The target was a bacterial DUF1830 domain-containing protein, possibly one domain of a longer chain: MISSFELWLETEEYETDLDVTDPCDNFCSIAVTLADGRRYAMNVWTFNFLPLARYDDNYDIREGQEPAKYVLPPDLFVERLDRATLETVIVDLLAKNLMNPNWLCQPD

The starting binder was a nanobody, numbered sequentially along its chain: QVQLQESGGGLVQPGGSLRLSCAASGFTSSINTMRWYRQAPGEEREFVAFIIVRYGITNYADSVKGRFTISRDNGKNTLYLQMNSLKPEDTAVYFCVAVDFNARPSWGQGTQVTVSS

In silico complex, binder last:
């Protein structure tokens, strides 16, 4: 059950900057492929990214940039964008039949 | 099925500037995010900057924050990386990457930036 899917995690495609506290703590695309070949794609944010998403990430946001009046949400909020956290979340979503059909990729 | 072509690389002295371009073609309406990565010889690929295309939300690696600016032009499907105050440490092949709404990446071929006296 636990290993019945394959997880692709965008943040695993690159080495992070040495001084970045957690560059993947904000936003990531993920894909979940089930054993039967169904593939789900999701935009995932951390909860901490939401207040930041209202601003352009220019170097000095403290210089009075006005926040956006609205933010369109991601598919999923999670605590952290690491593999262990996401695998736990995906297991729970699958167990509760909460995988959104709108996340399902169309066949090529 | 997005094709990416980088350009604008070259040789520049420390403190100089370059502007990289990444022209996207194909199913460009499917693009969710675009990123710049870089890779120096013998090193692993390093994140530089990204943009969430629909909203213009950007993020930068700390090593380039304040010196580099990622942007897109309207209607031309071209991503830019304005690089100012260049240092020898910025020497690398710079790659443009697009990730579509199906979480499928497409990579460009890369453009060389060399910062040297």
């Amino acid at each position: 059950m636990i290993s019945s899917f394959e997880l692709w995690l965008e943040t695993e495609e690159y080495e992070t900057d040495l001084d970045v506290t957690d560059p993947c703590d904000n936003f990531c695309s993920i894909a979940v492929t089930l054993a039967d070949g169904r593939r789900y794609a999701m935009n995932v944010w951390t909860f901490n990214f939401l207040p930041l998403a209202r601003y352009d990430d220019n170097y000095d946001i403290r210089e009075g940039q006005e926040p956006a009046k609205y933010v369109l949400p991601p598919d999923l909020f999670v605590e952290r964008l690491d593999r262990a956290t996401l695998e736990t979340v995906i297991v729970d979503l699958l167990a509760k039949n909460l995988m959104n059909p709108n996340w399902l990729c169309q066949p090529d | 099925q997005v094709q990416l072509q980088e350009s604008g690389g070259g040789l520049v002295q420390p403190g100089g500037s370059l502007r990289l371009s990444c022209a996207a073609s194909g199913f460009t309406s499917s693009i969710n995010t675009m990123r710049w990565y870089r890779q120096a010889p013998g090193e692993e690929r390093e994140f530089v900057a990204f943009i969430i295309v629909r909203y213009g939300i950007t993020n930068y690696a700390d090593s380039v924050k304040g010196r580099f600016t990622i942007s897109r032009d309207n209607g031309k499907n071209t991503l830019y990386l304005q690089m100012n105050s260049l240092k020898p440490e910025d020497t690398a092949v710079y790659f443009c990457v697009a990730v579509d709404f199906n979480a499928r990446p497409s990579w460009g071929q890369g453009t060389q930036v060399t910062v040297s006296s």

All structures and effects on binding described here were computed predictions, not measurements.

The first candidate, T58V in CDR2, was predicted to be neutral, and the starting design remained the current lead. Threonine had formed a hydrogen bond to the backbone of target D57, whereas valine, similar in shape but without a hydroxyl, only grazed that residue. The bond apparently contributed little.

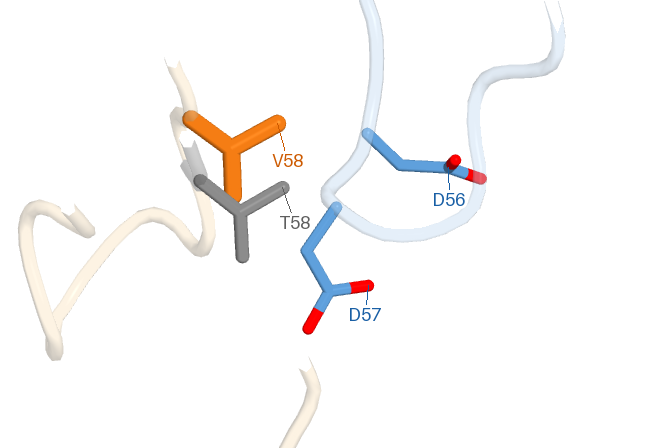
T58V beside target D56 and D57, with the old side chain in gray, the new one in orange and target residues in blue. Dashes in these pictures mark polar contacts in a single prediction; only those that persist from model to model count as bonds in the text.

Pairing N32D in CDR1 with P105F in CDR3 was predicted to diminish binding severely. Binder N32 had hydrogen-bonded to target N43, and binder P105 had rested on target W8. The candidate could not be placed reliably on the target, so neither the added charge nor the bulky ring could be singled out.

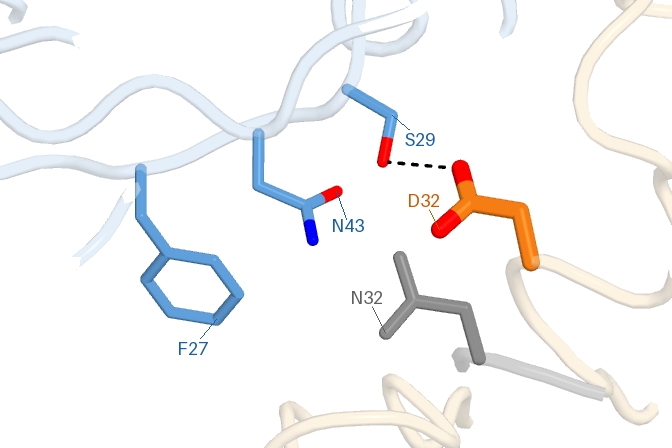
N32D with target F27, S29 and N43.

With I57E in CDR2, computed binding fell steeply. Isoleucine had lain against target A53, and no dependable complex emerged with glutamate. A carboxylate was probably ill suited to this nonpolar contact, especially with target D56 and D57 nearby.

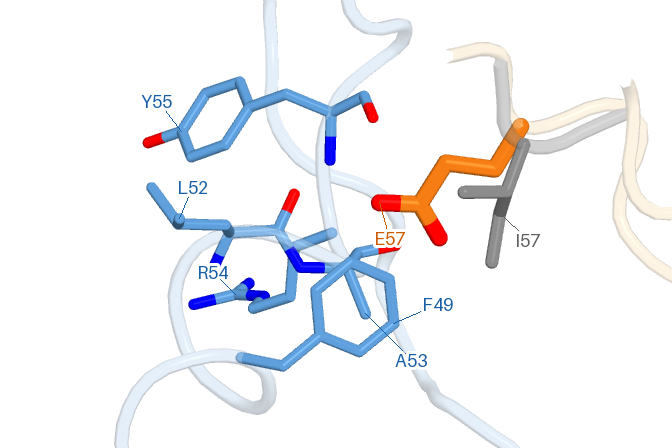
I57E, laid onto the earlier design's pose, with target F49, L52, A53, R54 and Y55.

P105I was predicted to boost binding greatly and became the current lead. Proline had reached only target W8, but isoleucine also met E13 and Y14. Its branched hydrocarbon plausibly filled the space by the two aromatic rings more completely. Nearby contacts shifted too: binder R35 gained packing against target Y14 while losing it against E10, and binder E44 moved from the like-charged target E15 to T16. Binder I52 also picked up target F49.

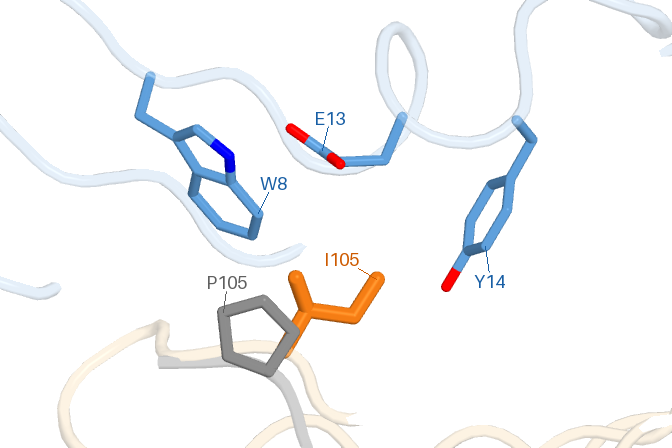
P105I with target W8, E13 and Y14.

The combination of T33S in CDR1 and V99L in CDR3 was predicted to be harmful and was dropped. Binder T33 had leaned on target F27, while serine, a methyl group smaller, held no lasting contact. Leucine kept valine's contact with target E10 and added W8, and target F49 traded binder I52 for I57. Uncovering F27 may have been the cost, although crowding by leucine could not be excluded.

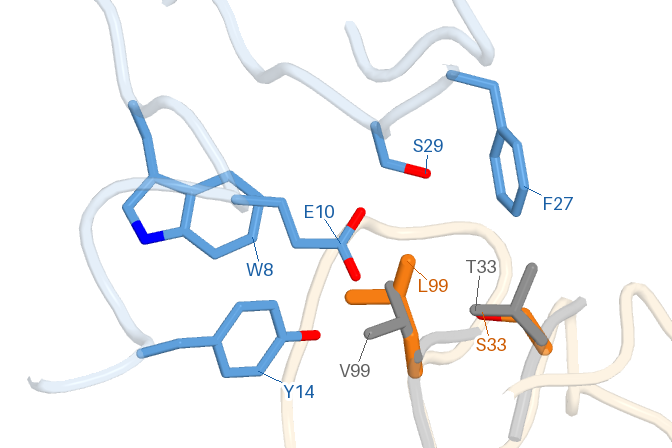
V99L and T33S with target W8, E10, Y14, F27 and S29.

I57R was predicted to be strongly deleterious. The isoleucine contact with target A53 gave way to a complex too uncertain to interpret. Since both charges had now fared badly here, the position seemed to need a nonpolar side chain, despite its acidic neighbours on the target.

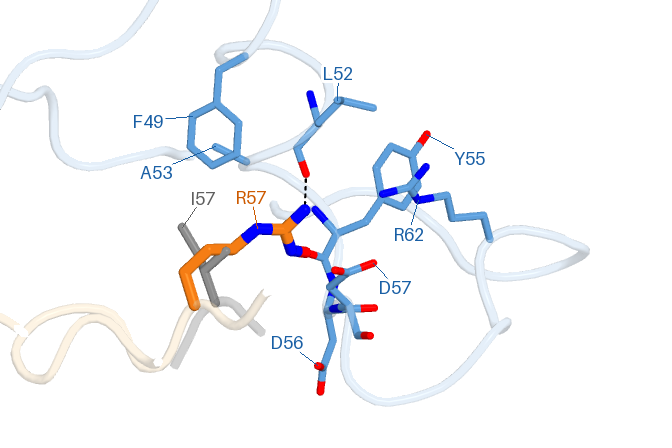
I57R with target F49, L52, A53, Y55, D56, D57 and R62.

Computed binding went up with Y55D and T58V in CDR2 plus F101N in CDR3, and all three entered the current lead. Binder Y55 had touched target W45 and L72 and bonded to the L72 backbone, whereas aspartate merely brushed L72. Positions 58 and 101 made only glancing contacts before and after. The new interactions arose elsewhere: binder R54 hydrogen-bonded to the backbone of target L72 and P73, and the backbone of binder Y60 bonded to target D57, although binder E44 left target T16. Removing the tyrosine may have opened the way for R54, but no candidate tested that alone.

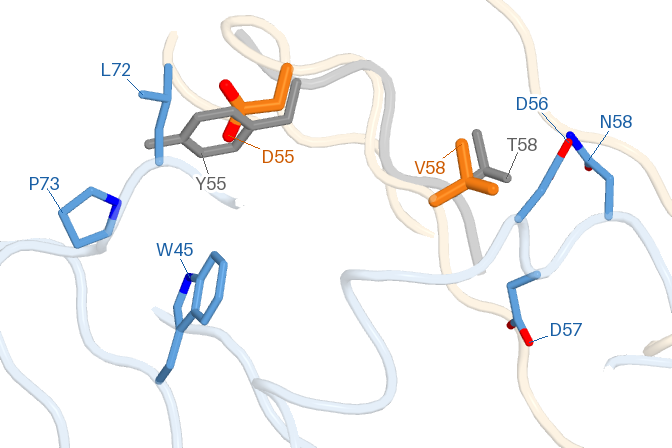
Y55D and T58V with target W45, D56, D57, N58, L72 and P73.

F50I in CDR2 was predicted to be very harmful. Phenylalanine had lain against target F49, while isoleucine touched F27 instead, and binder Y60 lost its hydrogen bond to target N58. Hydrophobicity alone was evidently insufficient, suggesting that this aromatic patch called for the reach and flat face of a ring.

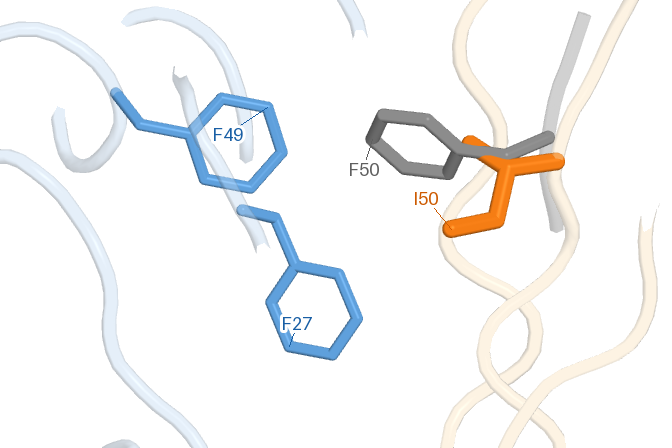
F50I with target F27 and F49.

N102D in CDR3 left computed binding essentially unchanged and was not retained. Both residues made a backbone hydrogen bond to target R39 and touched C105, and binder N32 gained a bond to target S29. An interaction made through the main chain would be expected to survive such a similarly shaped replacement.

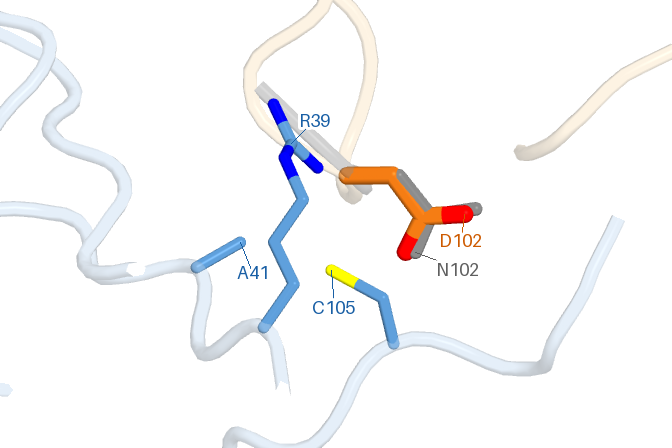
N102D with target R39, A41 and C105.

I52M in CDR2 was predicted to be harmless, and the current lead stood. Methionine preserved isoleucine's contact with target F27 and extended to W45 and F49. A flexible nonpolar chain appeared to fit among these rings, but touching more of them brought no clear advantage.

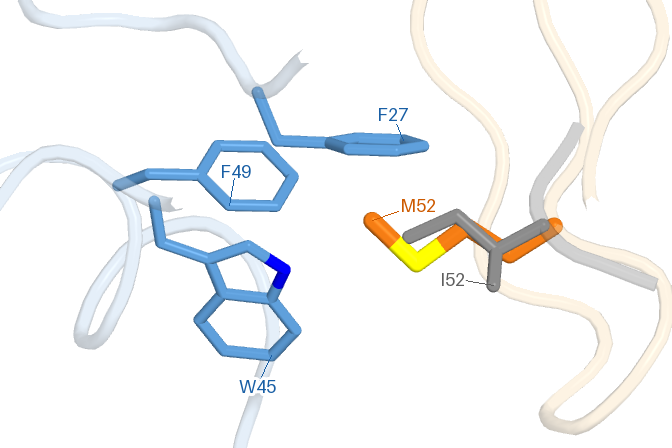
I52M with target F27, W45 and F49.

At the same position, I52W was predicted to diminish binding. Tryptophan left target F27 for N43, W45 and P74, and binder T33 lost F27 as well. A new bond from the backbone of binder G66 to target N58 did not compensate. The rigid indole was probably too large for a site that had accepted isoleucine and methionine.

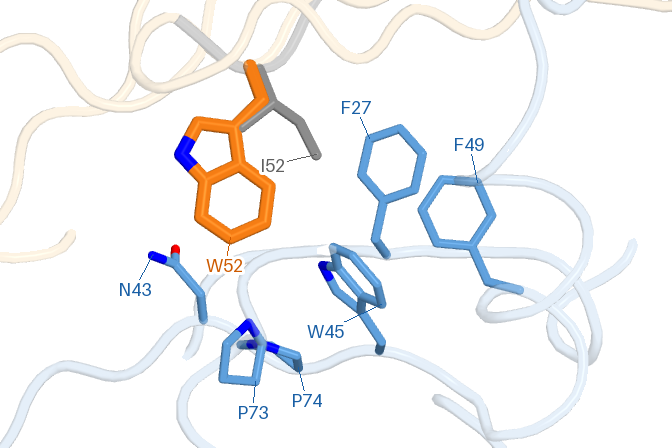
I52W with target F27, N43, W45, F49, P73 and P74.

Computed binding dropped sharply when R54W and V58H in CDR2 were combined with V97M in CDR3. Tryptophan touched target N43 and L72 but lacked arginine's bonds to the backbone of L72 and P73. Histidine added hydrogen bonds to target D56 and D57, while methionine loosened valine's contact with target Y14. Binder R35 also lost its packing against Y14, binder Y60 its bond to target N58, and binder K65 its salt bridge to target D57. With losses so widespread, no single replacement could be blamed.

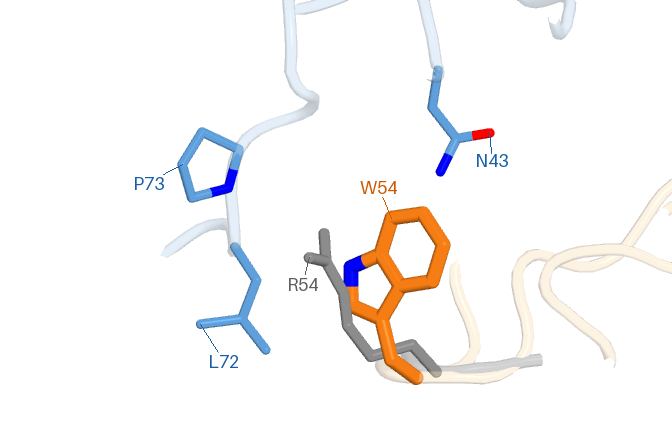
R54W with target N43, L72 and P73.

A candidate carrying T33V, N59Y and A103V was predicted to be deleterious. Binder position 33 kept its contact with target F27. In CDR2, tyrosine exchanged asparagine's hydrogen bond to target D57 for packing against F49 and D57. In CDR3, alanine had touched target W8 and bonded through its backbone to R39; valine lost that bond while pressing on W8, S29, I30, A31 and A41. The extra bulk may have pushed the loop off the target's strands, though the loss at position 59 could also have mattered.

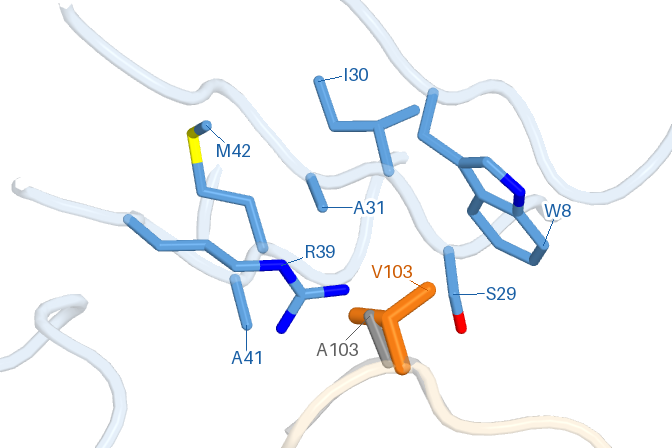
A103V with target W8, S29, I30, A31, R39, A41 and M42.

D55G together with I105R was predicted to diminish binding drastically, and no trustworthy arrangement of the two proteins was found. Binder D55 had scarcely reached target L72, whereas binder I105 had been seated against target W8, E13 and Y14. A charge in that largely aromatic site was the likelier cause, but glycine might also have loosened CDR2.

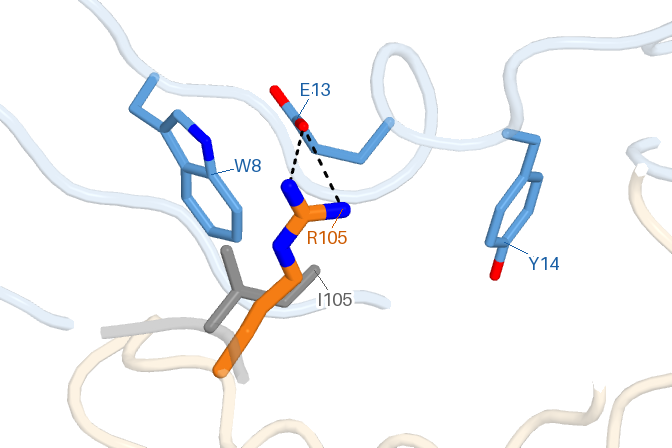
I105R with target W8, E13 and Y14.

I57L with N59K was predicted to be beneficial, and this candidate became the current lead. Isoleucine had touched target W45 and A53; leucine stayed nonpolar and met F49, A53 and D56. Where asparagine had hydrogen-bonded to target D57, lysine formed a salt bridge, bonded to the backbone of target L52 and Y55, and lay along P23 and L52. A long chain with a positive tip seemed well matched to this mixed surface, although the two replacements were not separated. Binder V58 also gained a backbone bond with target D57 and contact with N58, and binder R35 settled against target F27.

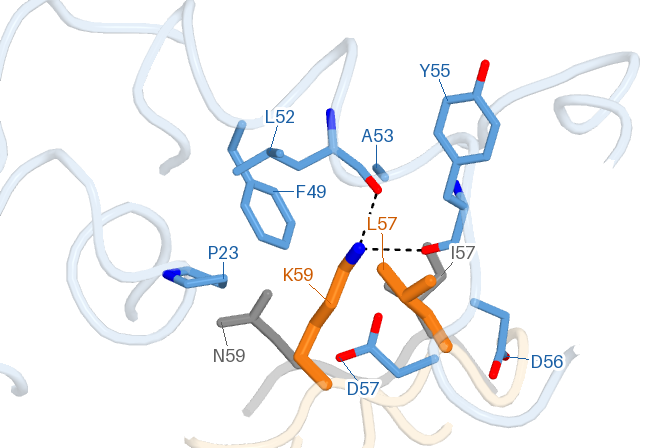
N59K and I57L with target P23, F49, L52, A53, Y55, D56 and D57.

V99H and I105V, both in CDR3, sent computed binding far down. Histidine went beyond valine's contact with target E10, touching W8 and E13 and hydrogen-bonding to E10 and Y14. The shortened residue 105, however, only skimmed W8, E13 and Y14. Binder N32 lost its bond to target N43, binder R35 its bond to the target F27 backbone, and binder F50 its contact with target C24. New polar contacts, including those of binder R45 and R104, apparently could not offset the poorer fit.

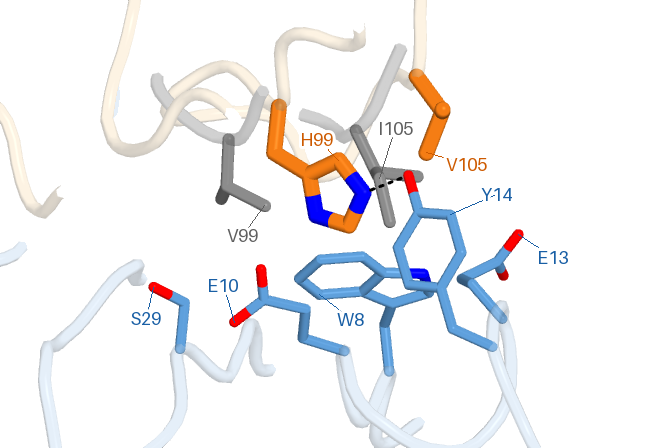
V99H and I105V with target W8, E10, E13, Y14 and S29.

V58Y was predicted to be neutral and was not carried forward. Tyrosine kept the backbone pairing with target D57 and the contact with N58, adding packing and a backbone bond at D56. As with T58V, the side chain seemed to matter little.

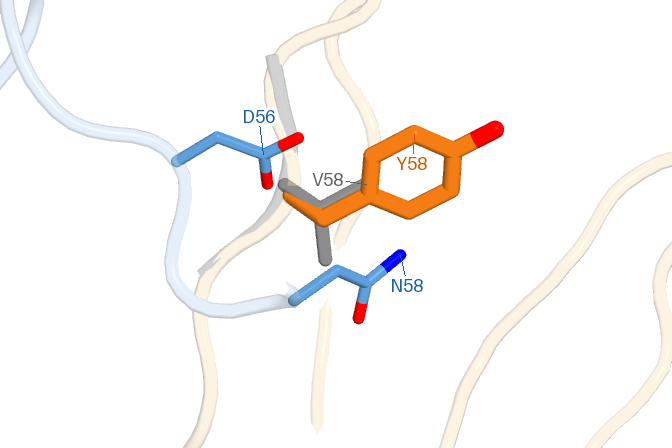
V58Y with target D56 and N58.

Combining R35L, L57S and A103V was predicted to be highly deleterious and yielded no credible complex. In CDR1, binder R35 had formed a salt bridge with target E10, hydrogen-bonded to Y14 and the F27 backbone, and lain against both rings. Leucine could supply none of those polar bonds. Serine removed most of the side chain that had met target F49, A53 and D56, and valine again enlarged binder position 103 beside target W8 and A41. Any of these could have contributed.

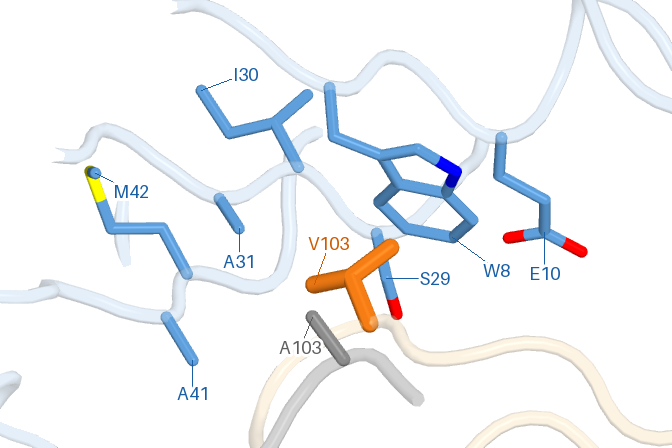
A103V, laid onto the earlier design's pose, with target W8, E10, S29, I30, A31, A41 and M42.

R35Y with I105P was predicted to diminish binding greatly. Tyrosine touched and hydrogen-bonded to target E10 but lost the salt bridge and arginine's contacts with Y14 and F27. Proline again reached only target W8, while binder I52 lost target F49 and binder V99 lost target E10. Because proline had already fared much worse than isoleucine here, the tyrosine's own share remained uncertain.

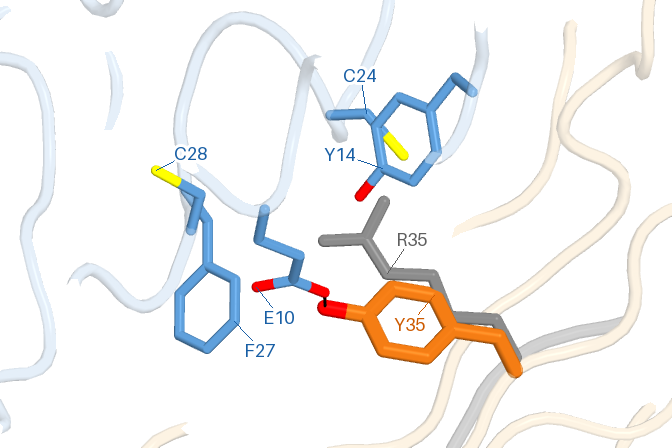
R35Y with target E10, Y14, C24, F27 and C28.

The best design carried Y55D, I57L, T58V, N59K, F101N and P105I. It had a confidently modelled interface and was predicted to bind far better than the starting nanobody: QVQLQESGGGLVQPGGSLRLSCAASGFTSSINTMRWYRQAPGEEREFVAFIIVRDGLVKYADSVKGRFTISRDNGKNTLYLQMNSLKPEDTAVYFCVAVDNNARISWGQGTQVTVSS

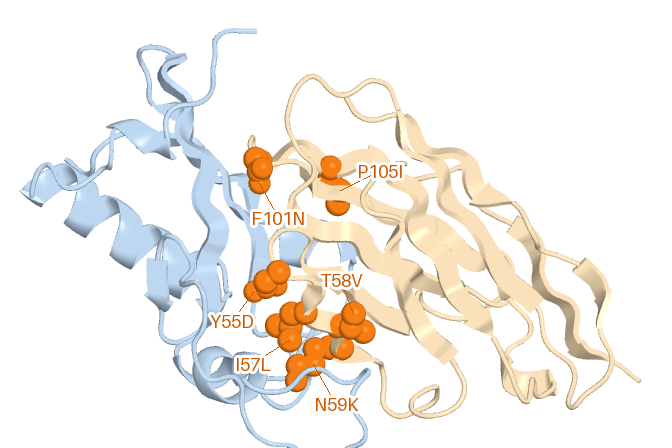
The final complex, with the target in pale blue, the binder in pale orange and side chains that differ from the start as orange spheres.

The predictions favored closely fitted nonpolar side chains against the target's aromatic residues. The clearest cases were isoleucine at binder position 105 against target W8 and Y14, phenylalanine at 50 by target F49 and F27, and isoleucine or methionine at 52 against target F27. Binder position 57, beside target A53, suited isoleucine or leucine. Around these lay polar anchors, supported only by combined replacements: binder R35 at target E10, binder R54 at the backbone of target L72 and P73, and binder K59 at target D57. Binder positions 58 and 102, which bonded through their backbones, tolerated some variation.

The predictions disfavored either charge at binder position 57, tryptophan at 52, isoleucine at 50 and proline at 105. Less certainly, they argued against other departures from I105, replacing R35, shrinking T33 or enlarging A103. Additional contacts were a poor guide when they came at the expense of established ones around target F27, F49 and Y14.